Nanobody mutations against a ribosome hibernation promoting factor

The target is the ribosome hibernation promoting factor from Planctomycetota.

Target sequence: MNSPMKINTIARHVELTQTIEEYVMKKAERLPRYFDRIESIEIIIDKSHHDFEIEVISYIEHGDPIVARSESQDMYACIDQCMDRAVRQLSDHKSRLQDRKHNTGS

Starting nanobody, numbered sequentially along the chain: QVQLQESGGGLVQAGGSLRLSCAASGYDISNRLVGWYRQAPGKEREFVAAINRVGNTKYADSVKGRFTISRDNAKNTVYLQMNSLKPEDTAVYYCAALSGSYDSGFYWGQGTQVTVSS

Predicted complex (target, then binder):
């Protein structure tokens, strides 16, 4: 796939350091490895009381957006958990679209 | 009890306009990802437009420049303004709002029919 993919990160009620922004971008850039028809990714990072909240929205071609969410008091843990969930959801979506076992060994 | 109710569908001539409304009850959608989806007969449901919790919007390429999604938080309602309608826009249009739980996904409305005659 040679089409550019837009990744946009938005922060509310929290300021992201450059280090955190780069960490988020690095993780998000890996998402197409798990499903390659992502048109764009939006990442929303918010803080409520003592918890960080992260929402990763993968807008895909010809389907519903795939949305992962996480909460944690630890910013890096929150990012990691949310990205892991996004990976699993994208991988599951890819599997649903493919005949993953059909004709293997038949 | 959560309900999403779409309205504003109907029959319109090509080039015309319609405004769809999605009113939520039993659930506050003001801080949620809310989207419009459509399904034509014999086709899979496809994404049309979304407005996220911070008000940023995303559109399918097929509707970009013609459709506008907006939100009125005071009315707990999301709109889809559809201009320059084409026969290809004919479908049942569904509203969906992101649920409050990680595993619930989306609440869905029952849909409203939009038919665009040539």
């Amino acid at each position: 796939m040679n089409s550019p993919m837009k990744i946009n990160t938005i922060a509310r009620h929290v300021e992201l350091t450059q280090t955190i922004e780069e960490y988020v971008m690095k993780k998000a850039e890996r998402l197409p490895r798990y499903f390659d028809r992502i048109e764009s990714i939006e990442i929303i990072i918010d803080k409520s009381h003592h918890d960080f909240e992260i929402e990763v929205i993968s807008y895909i071609e010809h389907g519903d957006p795939i949305v992962a969410r996480s909460e944690s008091q630890d910013m890096y843990a929150c990012i990691d958990q949310c990205m892991d969930r996004a990976v699993r959801q994208l991988s599951d979506h890819k599997s649903r679209l493919q005949d993953r076992k059909h004709n293997t060994g038949s | 009890q959560v309900q999403l109710q779409e309205s504003g569908g109907g029959l319109v001539q090509a080039g015309g306009s319609l405004r769809l409304s999605c009113a939520a009850s039993g659930y506050d959608i003001s801080n949620r990802l809310v989207g419009w989806y459509r399904q034509a007969p014999g086709k899979e449901r496809e994404f049309v437009a979304a407005i996220n919790r911070v008000g940023n919007t995303k559109y399918a390429d097929s509707v970009k420049g013609r459709f506008t999604i907006s939100r009125d938080n005071a009315k707990n309602t999301v709109y889809l303004q559809m201009n320059s309608l084409k026969p290809e826009d004919t479908a049942v249009y569904y509203c969906a709002a992101l649920s409050g739980s990680y595993d619930s996904g989306f609440y869905w409305g029952q849909g409203t029919q939009v038919t665009v005659s040539s």

All structures and outcomes here are computed rather than measured, so real binding may differ.

Step 1. How does Tyr102Gly, in the binder's CDR3, compare with the starting design?

Prediction: It ranks about the same, and the starting design remains the current lead. The tyrosine rests against the target's Arg69 and Ser70, whereas glycine only grazes the surface around Arg69. Elsewhere, binder Asn56 comes to lie against target Ile10. Losing a whole ring at so little cost suggests that it contributes little here.

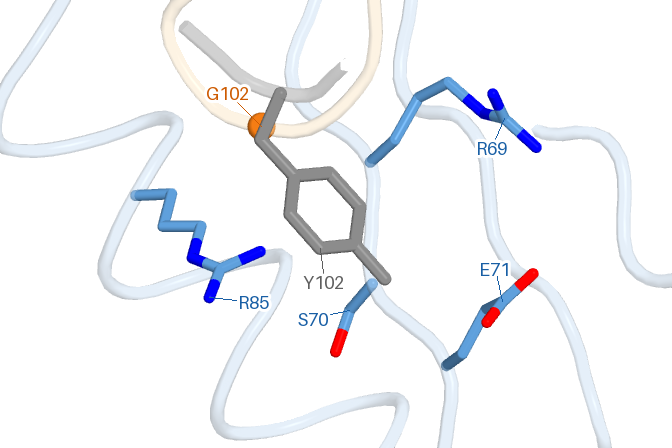
Tyr102Gly near target Arg69, Ser70, Glu71 and Arg85, with the old side chain in gray, the new one in orange and target residues in blue. Only one of the repeated predictions is pictured each time, with dashes for its possible hydrogen bonds; a bond that most other predictions lack is treated as absent in the text.

Step 2. What does Arg53Trp do in the binder's CDR2?

Prediction: The variant ranks far worse and is dropped. The arginine lies against the target's Ile44 and forms salt bridges with its Asp46 and Glu53, despite the like charge of target Arg12 nearby. With tryptophan, no reliable binding arrangement emerges. The lost charge, the bulky ring or both could be responsible.

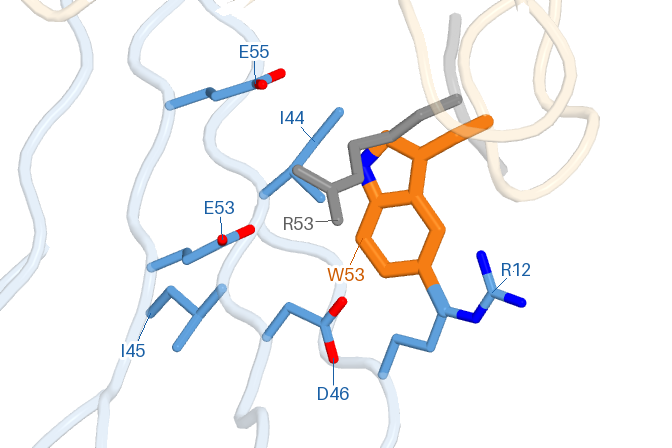
Arg53Trp with target Arg12, Ile44, Asp46, Glu53 and Glu55.

Step 3. How does Arg53Met fare at the same binder position?

Prediction: It too ranks far worse, with no dependable placement on the target, so arginine stays. Methionine is long and flexible and could in principle cover target Ile44, but it cannot pair with the acidic Asp46 and Glu53 beside it. That points to the missing positive charge, more than bulk, as the problem.

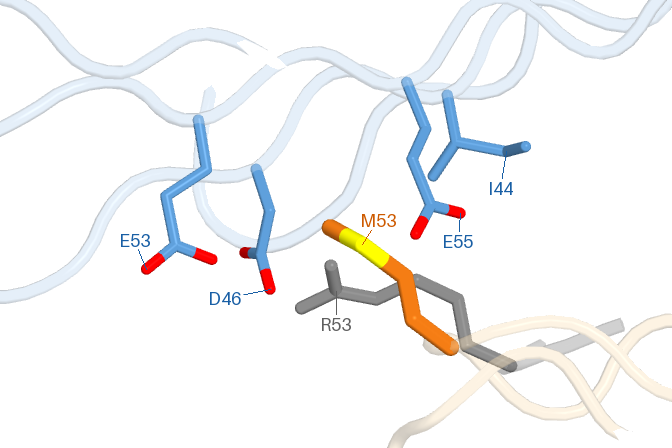
Arg53Met with target Ile44, Asp46, Glu53 and Glu55.

Step 4. What follows from Lys58Asn, just past the binder's CDR2 turn?

Prediction: The ranking hardly moves, and the mutation is not kept. Lysine hydrogen bonds to the target's Ser40, while the shorter asparagine bonds to its Glu42 instead. Both lie against target Tyr59. One polar contact seems to substitute for another, so a charge is apparently not essential here in this design.

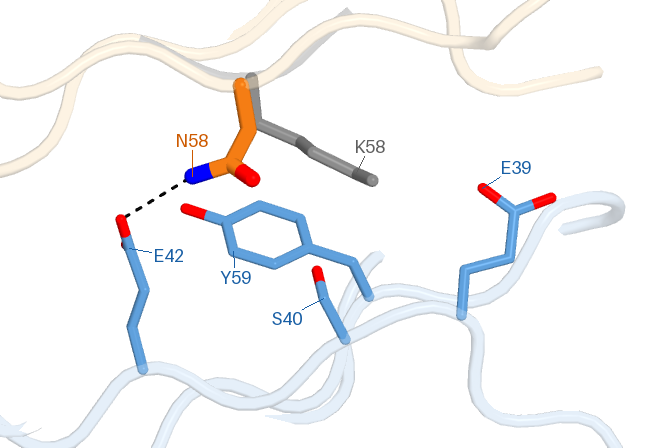
Lys58Asn with target Glu39, Ser40, Glu42 and Tyr59.

Step 5. What is the effect of Leu98Arg in the binder's CDR3?

Prediction: The design ranks far worse, and leucine is retained. Leucine nestles against Val67 and Arg69 on a target strand, while the arginine variant cannot be placed with confidence. The mutation probably spoils a nonpolar contact with the valine while bringing a positive charge up to the target's own arginine.

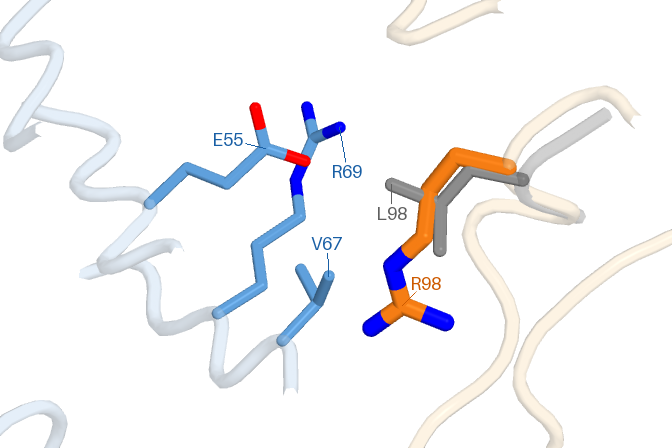
Leu98Arg with target Glu55, Val67 and Arg69.

Step 6. Where does Asn52Phe, in the binder's CDR2, leave the design?

Prediction: It ranks far worse than the current lead and is set aside. Asparagine hydrogen bonds to the target's Glu42 and touches its Ile44. With phenylalanine, the complex becomes uncertain. Although isoleucine is a natural partner for a nonpolar group, the ring may be too large for this space, and it offers the glutamate no hydrogen bond.

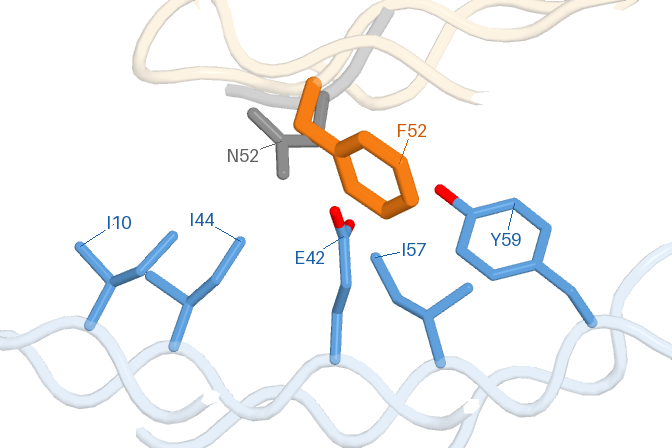
Asn52Phe, with the variant laid onto the earlier design's pose, beside target Ile10, Glu42, Ile44, Ile57 and Tyr59.

Step 7. How does the binder respond to Asn52Thr?

Prediction: This variant ranks better and becomes the current lead. Threonine keeps the contact with target Ile44 but gives up the hydrogen bond to target Glu42. Binder Asn56 takes over, lying against that glutamate and bonding to it, while binder Lys58 loses its bond to target Ser40. A compact, branched side chain plausibly fits the isoleucine well, with a neighbor now satisfying the acid.

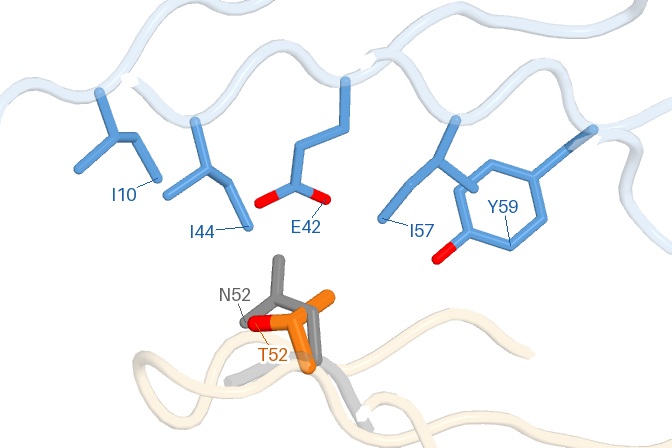
Asn52Thr with target Ile10, Glu42, Ile44, Ile57 and Tyr59.

Step 8. With threonine now at binder position 52, what does Thr52Ala do?

Prediction: Alanine ranks far worse, so threonine stays. Where threonine sits against the target's Ile44, the alanine variant has no trustworthy bound position. Smallness alone is evidently not enough. A lone methyl group may leave a gap, and it lacks the polar group that both threonine and asparagine carry.

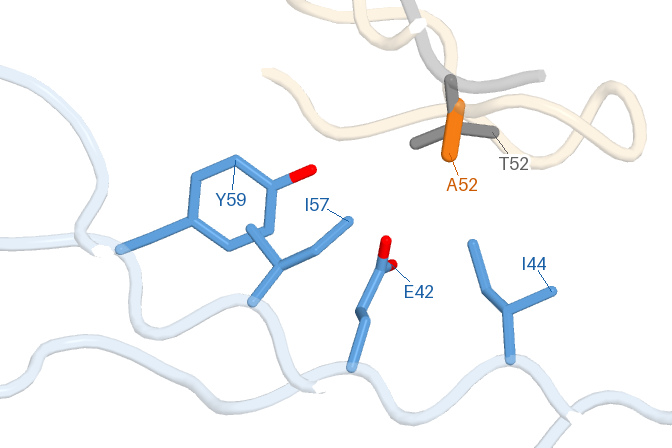
Thr52Ala with target Glu42, Ile44, Ile57 and Tyr59.

Step 9. How does Arg53Val in the binder's CDR2 compare with the current lead?

Prediction: It ranks far worse and is discarded. No convincing complex is found to replace the one in which arginine spans the target's Ile44 and reaches its Asp46 and Glu53. Valine is short and neutral. Since uncharged residues of very different shapes all fare badly here, the salt bridges look important.

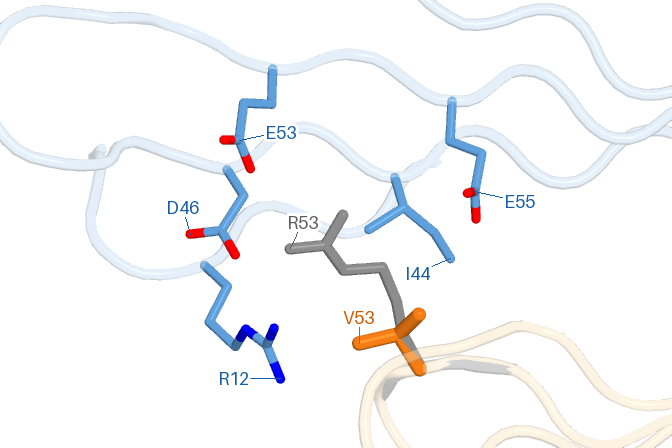
Arg53Val, with the variant laid onto the earlier design's pose, beside target Arg12, Ile44, Asp46, Glu53 and Glu55.

Step 10. What happens when the binder carries Arg53Lys?

Prediction: The design ranks better, and lysine joins Thr52 in the current lead. Like arginine, it touches target Ile44 and forms salt bridges with target Asp46 and Glu53. It also lies snugly against Asp46 and gains a backbone hydrogen bond with target Arg12, whose like charge is still close.

Elsewhere, binder Asn31 now hydrogen bonds to target Arg12 and binder Tyr102 meets target Arg85, while a salt bridge from binder Glu44 to target Arg100 is lost. The slimmer lysine may let the loop settle more closely while preserving the charge.

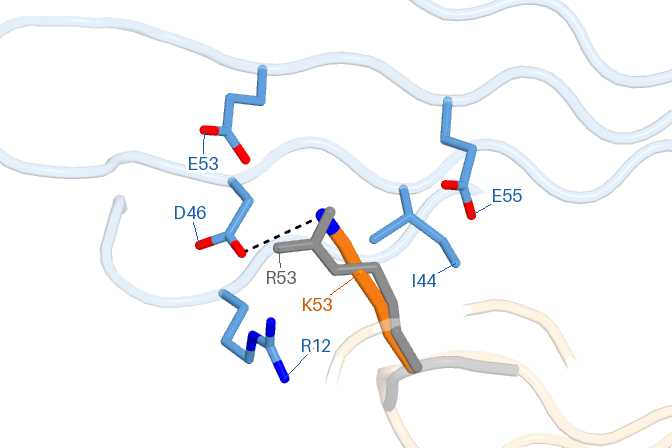
Arg53Lys with target Arg12, Ile44, Asp46, Glu53 and Glu55.

Step 11. With Lys53 next door in the binder, what comes of Thr52Phe?

Prediction: The result ranks far worse, and the current lead is unchanged. In place of threonine's contact with target Ile44, there is again no credible docked structure. Phenylalanine fares poorly with either arginine or lysine as its neighbor, which suggests that the site itself has no room for the ring.

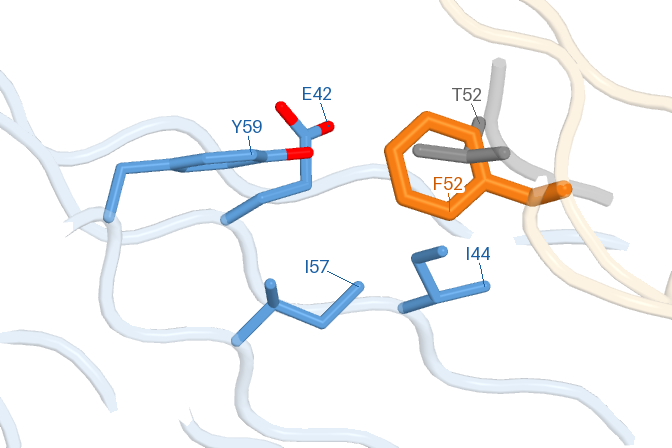
Thr52Phe with target Glu42, Ile44, Ile57 and Tyr59.

Step 12. What does Lys58Arg do at the far end of the binder's CDR2?

Prediction: Arginine ranks far worse, so lysine is kept. In the current lead, the lysine forms a salt bridge with the target's Glu39 and lies against its Tyr59. Arginine preserves both and adds a hydrogen bond to target Ser40. These contacts do not explain the drop, and they show that an extra bond need not mean a better design.

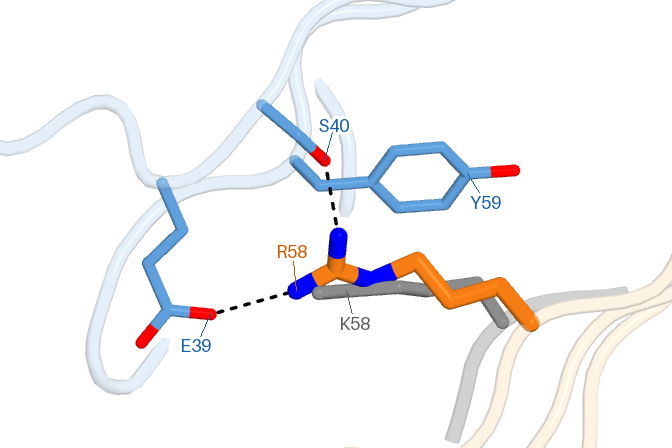
Lys58Arg with target Glu39, Ser40 and Tyr59.

Step 13. How does Ser99Pro play out in the binder's CDR3?

Prediction: It ranks far worse and is not carried forward. Serine takes part in a backbone hydrogen bond with the target's Arg69, which proline only brushes. Proline has no amide hydrogen to donate and restricts the backbone's angles, so it likely disturbs the way this loop meets the target strand.

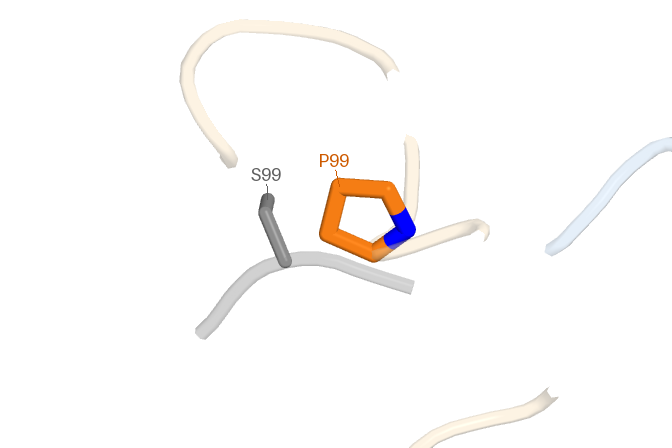
Close-up of Ser99Pro, with no target residue near enough to be drawn.

Step 14. One residue further along the binder, what is the effect of Gly100Asn?

Prediction: The two designs rank about level, and glycine stays. Both residues make only glancing contact with the target's Arg69. Binder Lys53 also loses its close packing against target Asp46. The added side chain appears to be tolerated but to find nothing useful to hold.

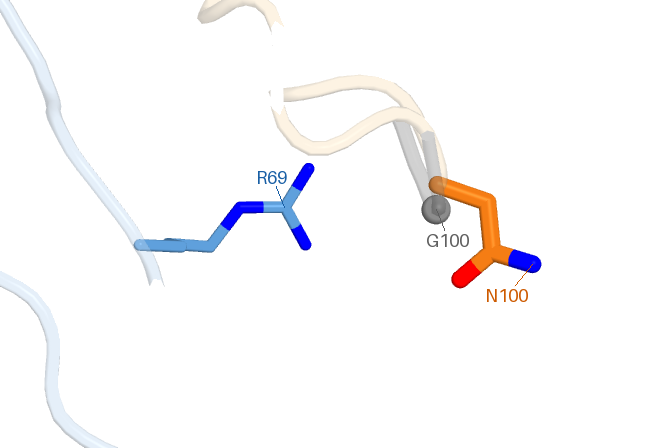
Gly100Asn with target Arg69.

Step 15. How does Thr52His fare in the binder's CDR2?

Prediction: Histidine ranks far worse, leaving threonine in place. The threonine rests on target Ile44, whereas the histidine variant's position on the target is unresolved. Histidine can form hydrogen bonds, so polarity does not seem to rescue a ring here. Taken together, the variants suggest a narrow size range around threonine and asparagine.

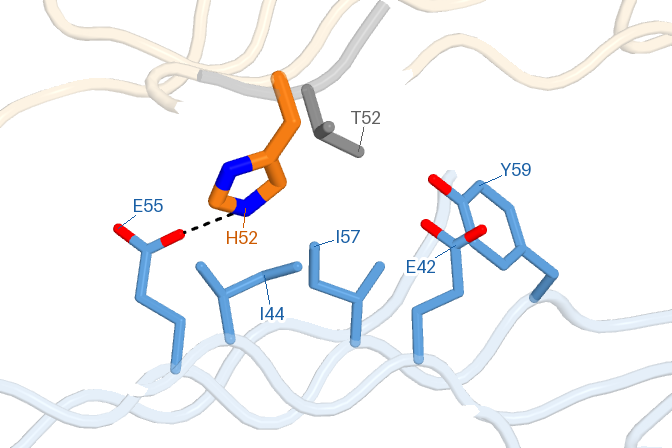
Thr52His with target Glu42, Ile44, Glu55, Ile57 and Tyr59.

Step 16. What does Asn31Tyr do in the binder's CDR1?

Prediction: The mutant ranks far worse and is rejected. Asparagine hydrogen bonds to the target's Arg12, and with tyrosine the binding mode can no longer be assigned reliably. Tyrosine can pair with arginine in other settings, but here it may be too long to reproduce the bond and too bulky to fit.

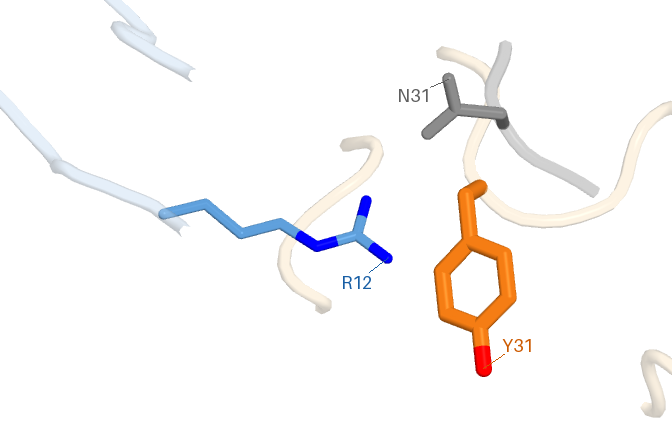
Asn31Tyr with target Arg12.

Step 17. How does Leu33Phe, also in the binder's CDR1, compare with the current lead?

Prediction: Phenylalanine ranks better and is carried forward. Leucine touches the target's Ile57, while the ring extends across its Ile57, Pro65 and Val67. This nonpolar patch seems to have room for a broader side chain.

Other contacts shift too. Binder Arg32 gains a salt bridge with target Glu53, binder Glu44 regains its bridge with target Arg100, and binder Thr52 reaches target Ile57. Meanwhile, the binder's Tyr37 and Phe47 lose contact with target Pro65 and Tyr59, respectively. The gain may reflect this resettling as well as the ring's own packing.

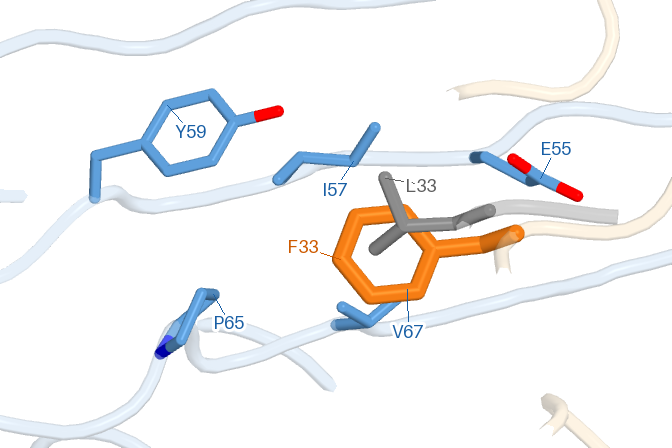
Leu33Phe with target Glu55, Ile57, Tyr59, Pro65 and Val67.

The best design overall combines Leu33Phe, Asn52Thr and Arg53Lys. It ranks far better than the starting nanobody, and its interface is predicted with confidence.

Final sequence: QVQLQESGGGLVQAGGSLRLSCAASGYDISNRFVGWYRQAPGKEREFVAAITKVGNTKYADSVKGRFTISRDNAKNTVYLQMNSLKPEDTAVYYCAALSGSYDSGFYWGQGTQVTVSS

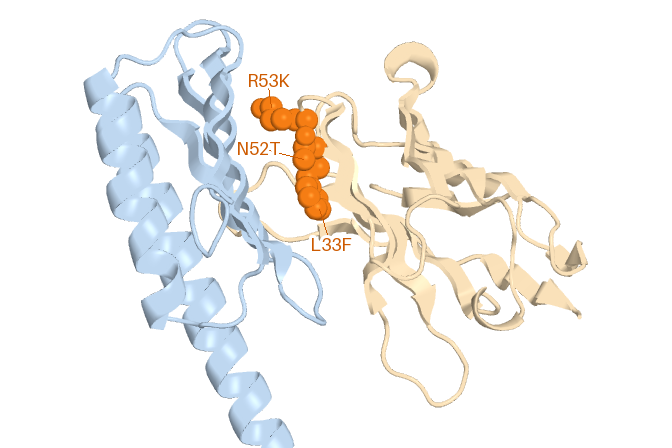
The whole final complex, with the target in pale blue, the binder in pale orange and the side chains that differ from the start as orange spheres.

The predictions favor a binder that covers the nonpolar face of the target's strands and matches the charges around it. At the center, they favor phenylalanine at binder position 33 over target Ile57, Pro65 and Val67, threonine at 52 against target Ile44 and Ile57, and leucine at 98 against target Val67 and Arg69. Position 53 appears to need a long, positive side chain, preferably lysine, for target Asp46 and Glu53.

Around these, the modelled interface uses the small, polar Asn31 for target Arg12, Asn56 for target Glu42, Lys58 for target Glu39 and Tyr59, and a CDR3 backbone able to hydrogen bond with target Arg69. The framework's Arg45 and Glu44 pair with target Asp64 and Arg100, though neither is tested by mutation. The binder's Gly100Asn and Tyr102Gly make little difference where they are tried.

The mutations to avoid in the binder, according to these predictions, are neutral residues at 53, rings or alanine at 52, tyrosine at 31, arginine at 58 or 98, and proline at 99. Added bulk is favored at 33, where a nonpolar target surface lies ready to receive it.